# Designing a minibinder against a bacterial NifU family protein

The target is a bacterial NifU family protein: MGIEILQEQLEGLKPVLDTAGRAISIVRAEGETITFKLVGFCNGCECSGSYKEGLQDLVREHCPEYSIVEFIED

The starting minibinder is: HLSKKEKKEIRRKIKVIKKLADEMIDRFKKDVKGLSDELKRKKRKLLMFQMRMPAMIISDLAAMVGLDVSDFLKRLFRRANN

Predicted starting complex, target first:
């Protein structure tokens, strides 16, 4: 239910992400855990933390049933 | 350390993403024309969350090339909220 809104938000961001050489996808949403795959984000710098915070806020607003948010970074 | 070619490409990406962000707001304003105030408010909330990503990417790229985008970002969010 709420995950569809989140997927629509991510789809709307695809042109922006593609331009930056990045991608975000939901790879698992089961139980209380939702897992995002981040491609092209900087793991060793503080900027990756800001993107994770943004995604956590989106989950809290649209899919609050997922209390645990995980990230897989490529 | 970025080459001259790499800085030029980053500036190009910034311009493209700025245009995409403006278009997201323009599309929103078109889509909410004629809707009730309550529905406009709900759709604007979604727009405001979605705009965080292009704003963060523009800021990151601009920092790499020493470009000041604060006025653009202020205008962008002001437009999104109007």
């Amino acid at each position: 239910m709420g995950i569809e809104i989140l997927q629509e938000q991510l789809e709307g961001l695809k042109p922006v992400l593609d331009t930056a050489g990045r991608a975000i996808s939901i790879v698992r949403a089961e139980g209380e855990t939702i897992t995002f795959k981040l491609v092209g984000f900087c793991n060793g710098c503080e900027c990756s933390g800001s993107y994770k915070e943004g995604l956590q806020d989106l989950v809290r607003e649209h899919c609050p049933e997922y209390s645990i948010v995980e990230f897989i970074e490529d | 350390h970025l080459s001259k070619k790499e800085k030029k490409e980053i500036r190009r990406k910034i311009k493209v993403i700025k245009k995409l962000a403006d278009e997201m707001i323009d599309r929103f304003k078109k889509d909410v024309k004629g809707l009730s105030d309550e529905l406009k408010r709900k759709k604007r909330k979604l727009l405001m969350f979605q705009m965080r990503m292009p704003a963060m990417i523009i800021s990151d790229l601009a920092a790499m090339v020493g470009l000041d985008v604060s006025d653009f970002l202020k205008r962008l969010f002001r437009r999104a909220n109007n």

Nothing here is measured in a lab: both the structures and the effects of substitutions are computed predictions.

## Helix 1 at Thr19 and the face of helix 2

The first design makes K13R in binder helix 1, where Lys13 rests against target Thr19. Predicted binding is about the same, so the starting design remains the parent, the best so far, on which new designs are built. Arginine keeps the contact, probably because both side chains have a long aliphatic stem.

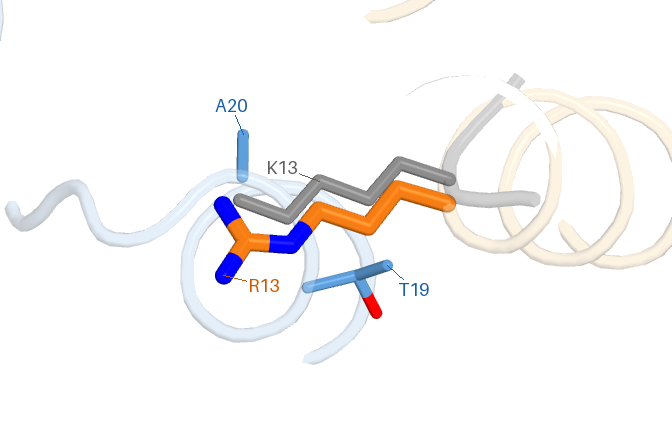
K13R beside target Thr19 and Ala20, with the old side chain in gray, the new one in orange and target residues in blue. Each close-up shows one of several predicted models, with close polar atoms joined by dashes; only those that persist from model to model count as bonds in the text.

F49Y and D60S come together in helix 2, where Phe49 lies against target Leu58 and Glu61, and Asp60 hydrogen-bonds to target Tyr51. The design is expected to bind much like the parent and is not kept. Tyr49 retains both neighbors and hydrogen-bonds to Glu61, while Ser60 hardly reaches Tyr51. A gain may offset a loss, or neither may matter much.

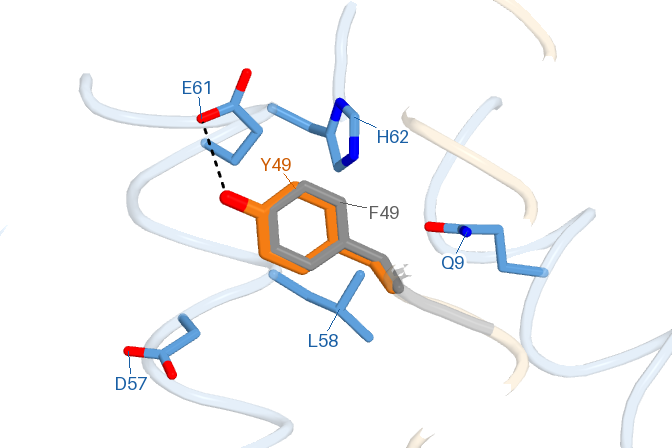
F49Y near target Leu58, Glu61 and His62.

K45N replaces a lysine paired with target Glu61, while M53S replaces a methionine nestled among target Leu13, Leu17, Ile24 and Tyr51. Together they are expected to give a weaker binder. The salt bridge disappears, and Ser53 reaches only Tyr51, with which it forms a hydrogen bond. Lost hydrophobic packing is a plausible cause, though the two effects are not separated.

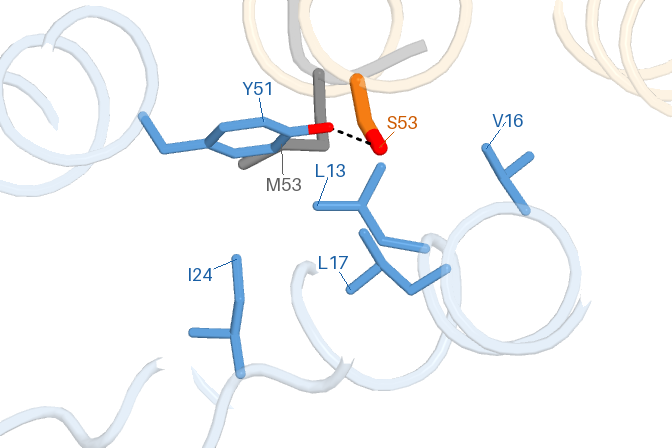
M53S among target Leu13, Leu17, Ile24 and Tyr51.

K45I changes only the lysine that pairs with target Glu61. No real change in binding is predicted, and the parent stays. Ile45 merely grazes Glu61, so the salt bridge seems dispensable, which points toward M53S as the likelier cause of the previous loss.

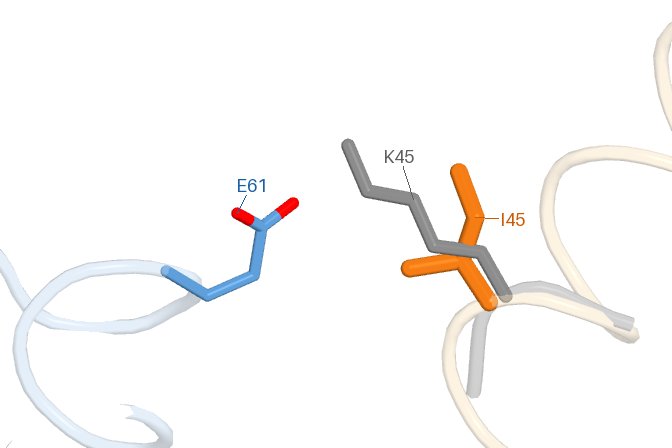
K45I beside target Glu61.

## Around target Val16 and Ala20

I57Y alters a binder isoleucine that touches target Ala20 and Tyr51. This design is expected to be a much weaker binder. Tyr57 meets target Ala20 and Arg22 but leaves Tyr51, which also loses its hydrogen bond to binder Asp60. The ring may be too large for the space that isoleucine fills.

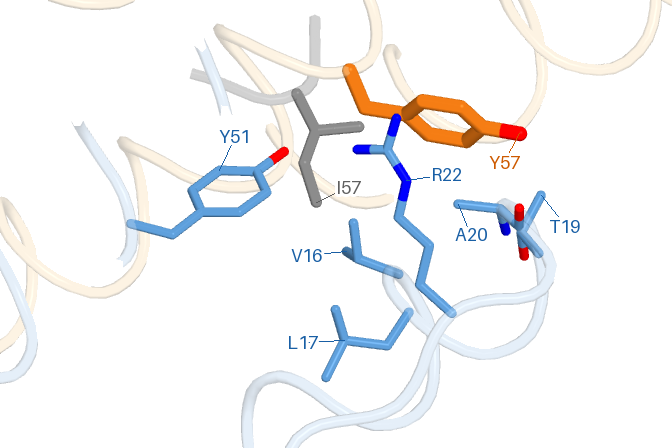
I57Y with target Ala20, Arg22 and Tyr51.

In binder helix 1, I17D replaces a side chain lying against target Val16 and Thr19. A far weaker binder is expected. The binder can no longer be placed reliably, so its new contacts are unknown. Burying a charge against a nonpolar surface costs it its hydration, which may explain the result.

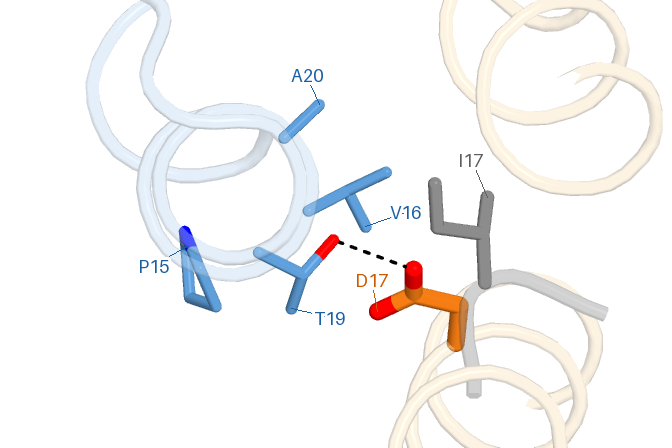
I17D near target Val16 and Thr19.

The next design combines L46K with I57Y; in the parent, Leu46 touches target His62, and Ile57 touches target Ala20 and Tyr51. The prediction is a much weaker binder, with no trustworthy arrangement of the complex. Since I57Y alone causes a large predicted loss, this says little about Lys46.

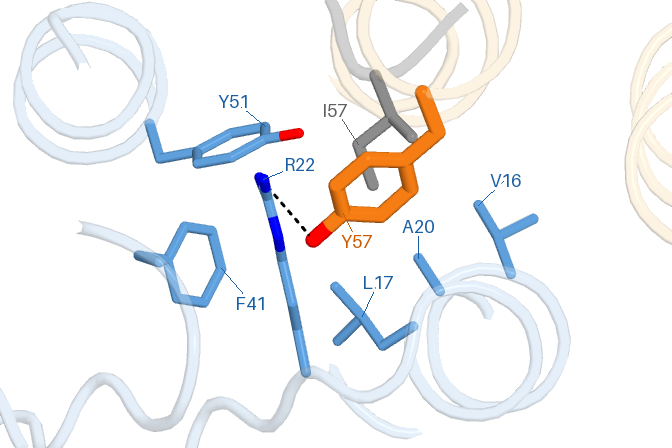
I57Y among target Val16, Ala20, Arg22 and Tyr51.

L20V shortens a binder leucine that covers target Pro15 and Val16. The result is expected to be a weaker binder. Val20 touches the same residues, so the contacts offer no clear explanation, although valine's lower helix propensity could contribute.

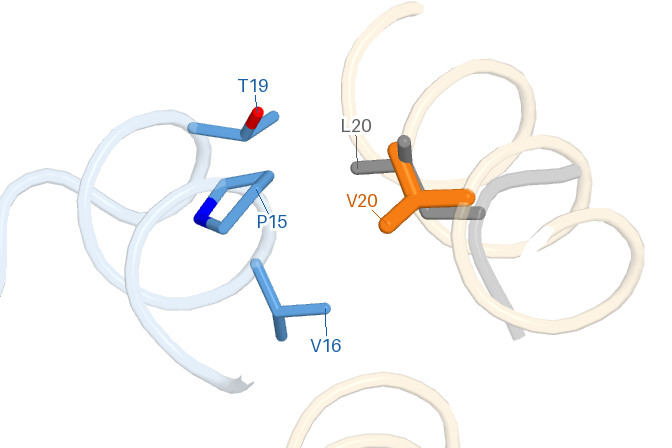
L20V beside target Pro15 and Val16.

## Around target Leu58 and Tyr51

F49R and D60V replace the binder ring that meets target Leu58 and Glu61 and the aspartate that hydrogen-bonds to target Tyr51. This pair is expected to make a far weaker binder. Arg49 forms a salt bridge with Glu61 but leaves Leu58, and Val60 scarcely meets Tyr51. Binder Lys45 and Leu46 also lose their contacts with target Glu61 and His62. The new charge pair may be a poor exchange for aromatic packing, but either substitution could be responsible.

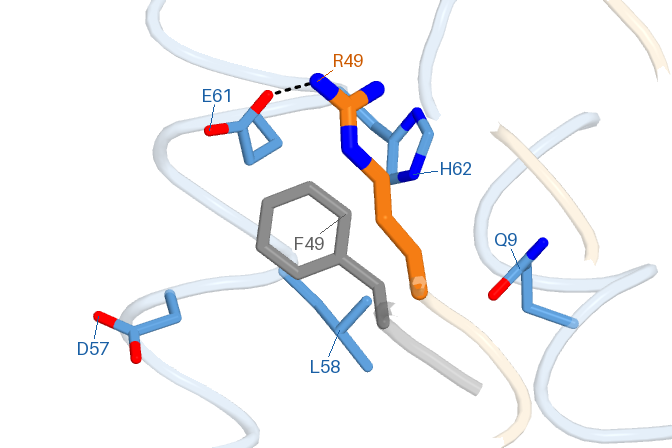
F49R near target Asp57, Leu58 and Glu61.

I17W and M56F put rings where binder Ile17 contacts target Val16 and Thr19, and binder Met56 contacts target Ser50 and Tyr51. The design is expected to be a much weaker binder, and its position on the target is uncertain. Crowding is a reasonable guess, though it cannot be assigned to either ring.

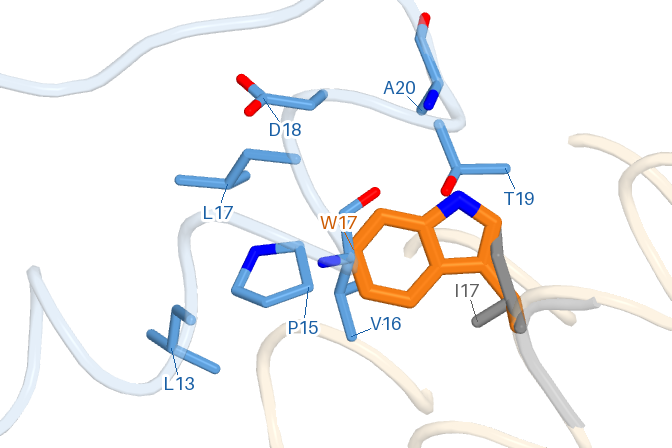
I17W, with the variant laid onto the parent's pose, near target Val16, Thr19 and Ala20.

M56Q changes that same methionine beside target Ser50 and Tyr51, and comes with S59R at a binder position with no lasting target contact. A stronger binder is expected, and this design becomes the parent. Gln56 stays against Tyr51, while Arg59 finds no steady partner. The backbone of binder Ile57 gains a hydrogen bond to Tyr51, and binder Pro54 now reaches target Leu13. The helix may sit more snugly, but neither substitution can be credited alone.

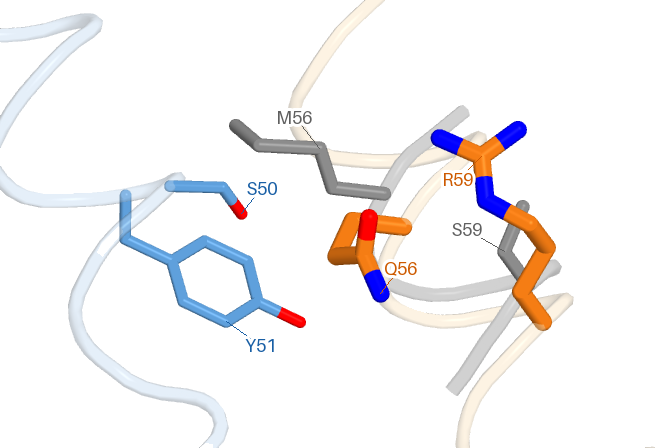
M56Q and S59R with target Ser50 and Tyr51.

## The middle of helix 2

P54V replaces the binder proline that touches target Leu13 and Val16. This is expected to be a much stronger binder, and it becomes the parent, carrying M56Q and S59R along. Val54 itself touches only Val16, but its neighbors adjust: binder Phe49 reaches target Leu13, binder Ile57 reaches target Val16, and binder Gln50 adds a hydrogen bond to target Gln9. Some contacts go, including the salt bridge from binder Arg52 to target Asp57. Proline cannot donate a backbone hydrogen bond, so removing it probably allows a more regular helix.

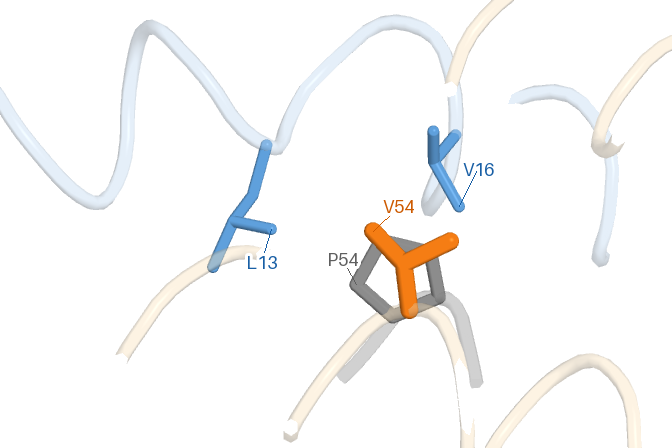
P54V beside target Leu13 and Val16.

V54F enlarges the new valine, which sits against target Val16. The expectation is a weaker binder, so valine stays. Phe54 reaches target Leu13 as well as Val16, so lost contacts do not explain the drop; the ring may simply fit less comfortably.

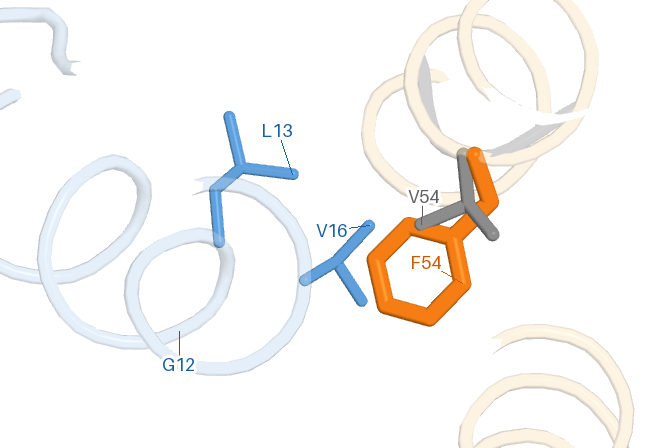
V54F near target Gly12, Leu13 and Val16.

## The Tyr51 and Pro15 regions of the target

I17T is paired with D60S. In the parent, Ile17 touches target Val16 and Thr19, while Asp60 forms a salt bridge with target Arg22 and a hydrogen bond with target Tyr51. The design is expected to be a weaker binder. Thr17 keeps only Val16, Ser60 hydrogen-bonds to Arg22, and Tyr51 loses its bonds to binder position 60 and to the backbone at 56 and 57. D60S appeared tolerable alongside F49Y, which casts suspicion on I17T, but the parent has changed and both may contribute.

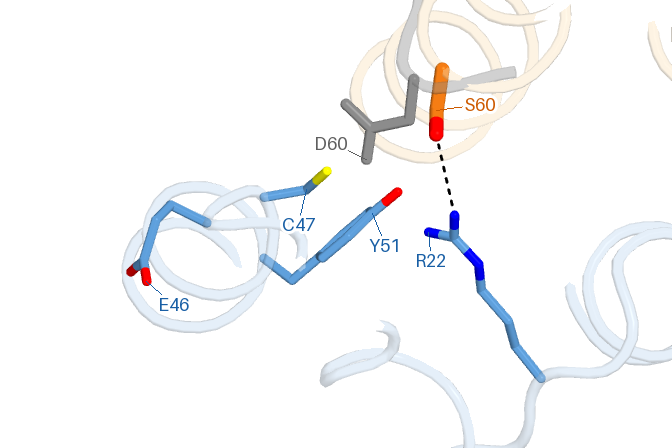
D60S with target Arg22 and Tyr51.

Q56N shortens the binder glutamine lying against target Ser50 and Tyr51. Expected binding is essentially unchanged, and glutamine is retained. Asn56 hydrogen-bonds to Ser50 and preserves both the packing and the backbone bond with Tyr51, so either amide seems to serve.

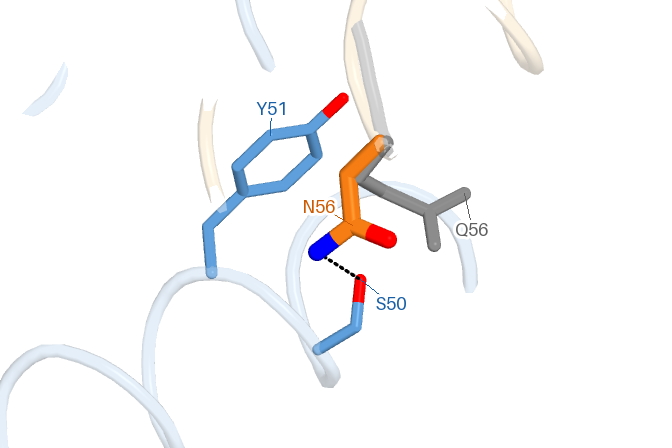
Q56N beside target Ser50 and Tyr51.

L20F puts a ring in place of the binder leucine over target Pro15 and Val16. The design is expected to be about as strong a binder as the parent, which stays. Phe20 keeps both contacts, suggesting that there is room here for a larger side chain but little to gain from it.

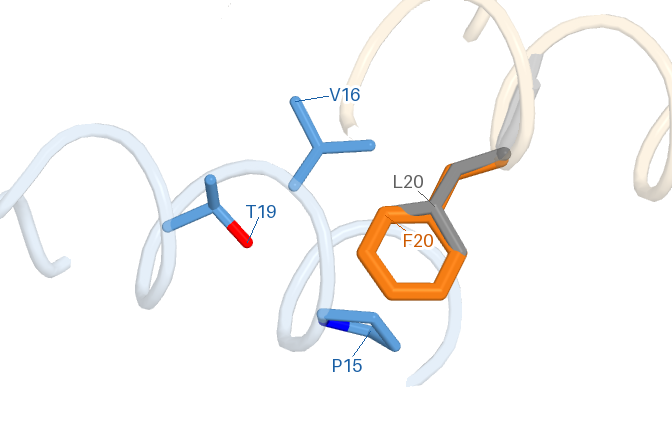
L20F near target Pro15, Val16 and Thr19.

## The interface as a whole

The best design carries P54V, M56Q and S59R, and is expected to be a much stronger binder than the start, with a confidently predicted interface.

Its sequence is: HLSKKEKKEIRRKIKVIKKLADEMIDRFKKDVKGLSDELKRKKRKLLMFQMRMVAQIIRDLAAMVGLDVSDFLKRLFRRANN

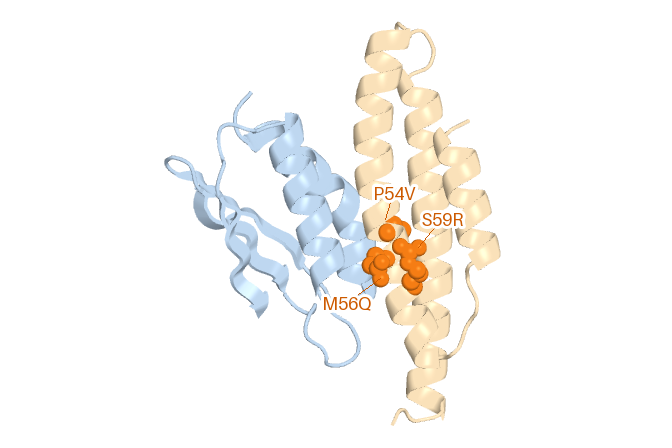
The final complex, with the target in pale blue, the binder in pale orange and side chains that differ from the start as orange spheres.

The predictions favor well-fitted hydrophobic side chains over target Leu13, Val16, Tyr51 and Leu58. On binder helix 1, that means isoleucine at 17 and leucine or phenylalanine at 20. On helix 2, it means valine at 54 and isoleucine at 57 and, judging from paired substitutions, probably an aromatic ring at 49 and methionine at 53.

Polar contacts border this patch in the favored design: binder Gln50 bonds to target Gln9, binder Asp60 to target Arg22 and Tyr51, and the binder backbone at 56 and 57 to Tyr51. Either glutamine or asparagine suits position 56, and the salt bridge from binder Lys45 appears optional.

The predictions disfavor aspartate at binder position 17, valine at 20, proline or phenylalanine at 54 and tyrosine at 57. Less certainly, they also argue against giving up the packing at 49 or 53 for a salt bridge or hydrogen bond.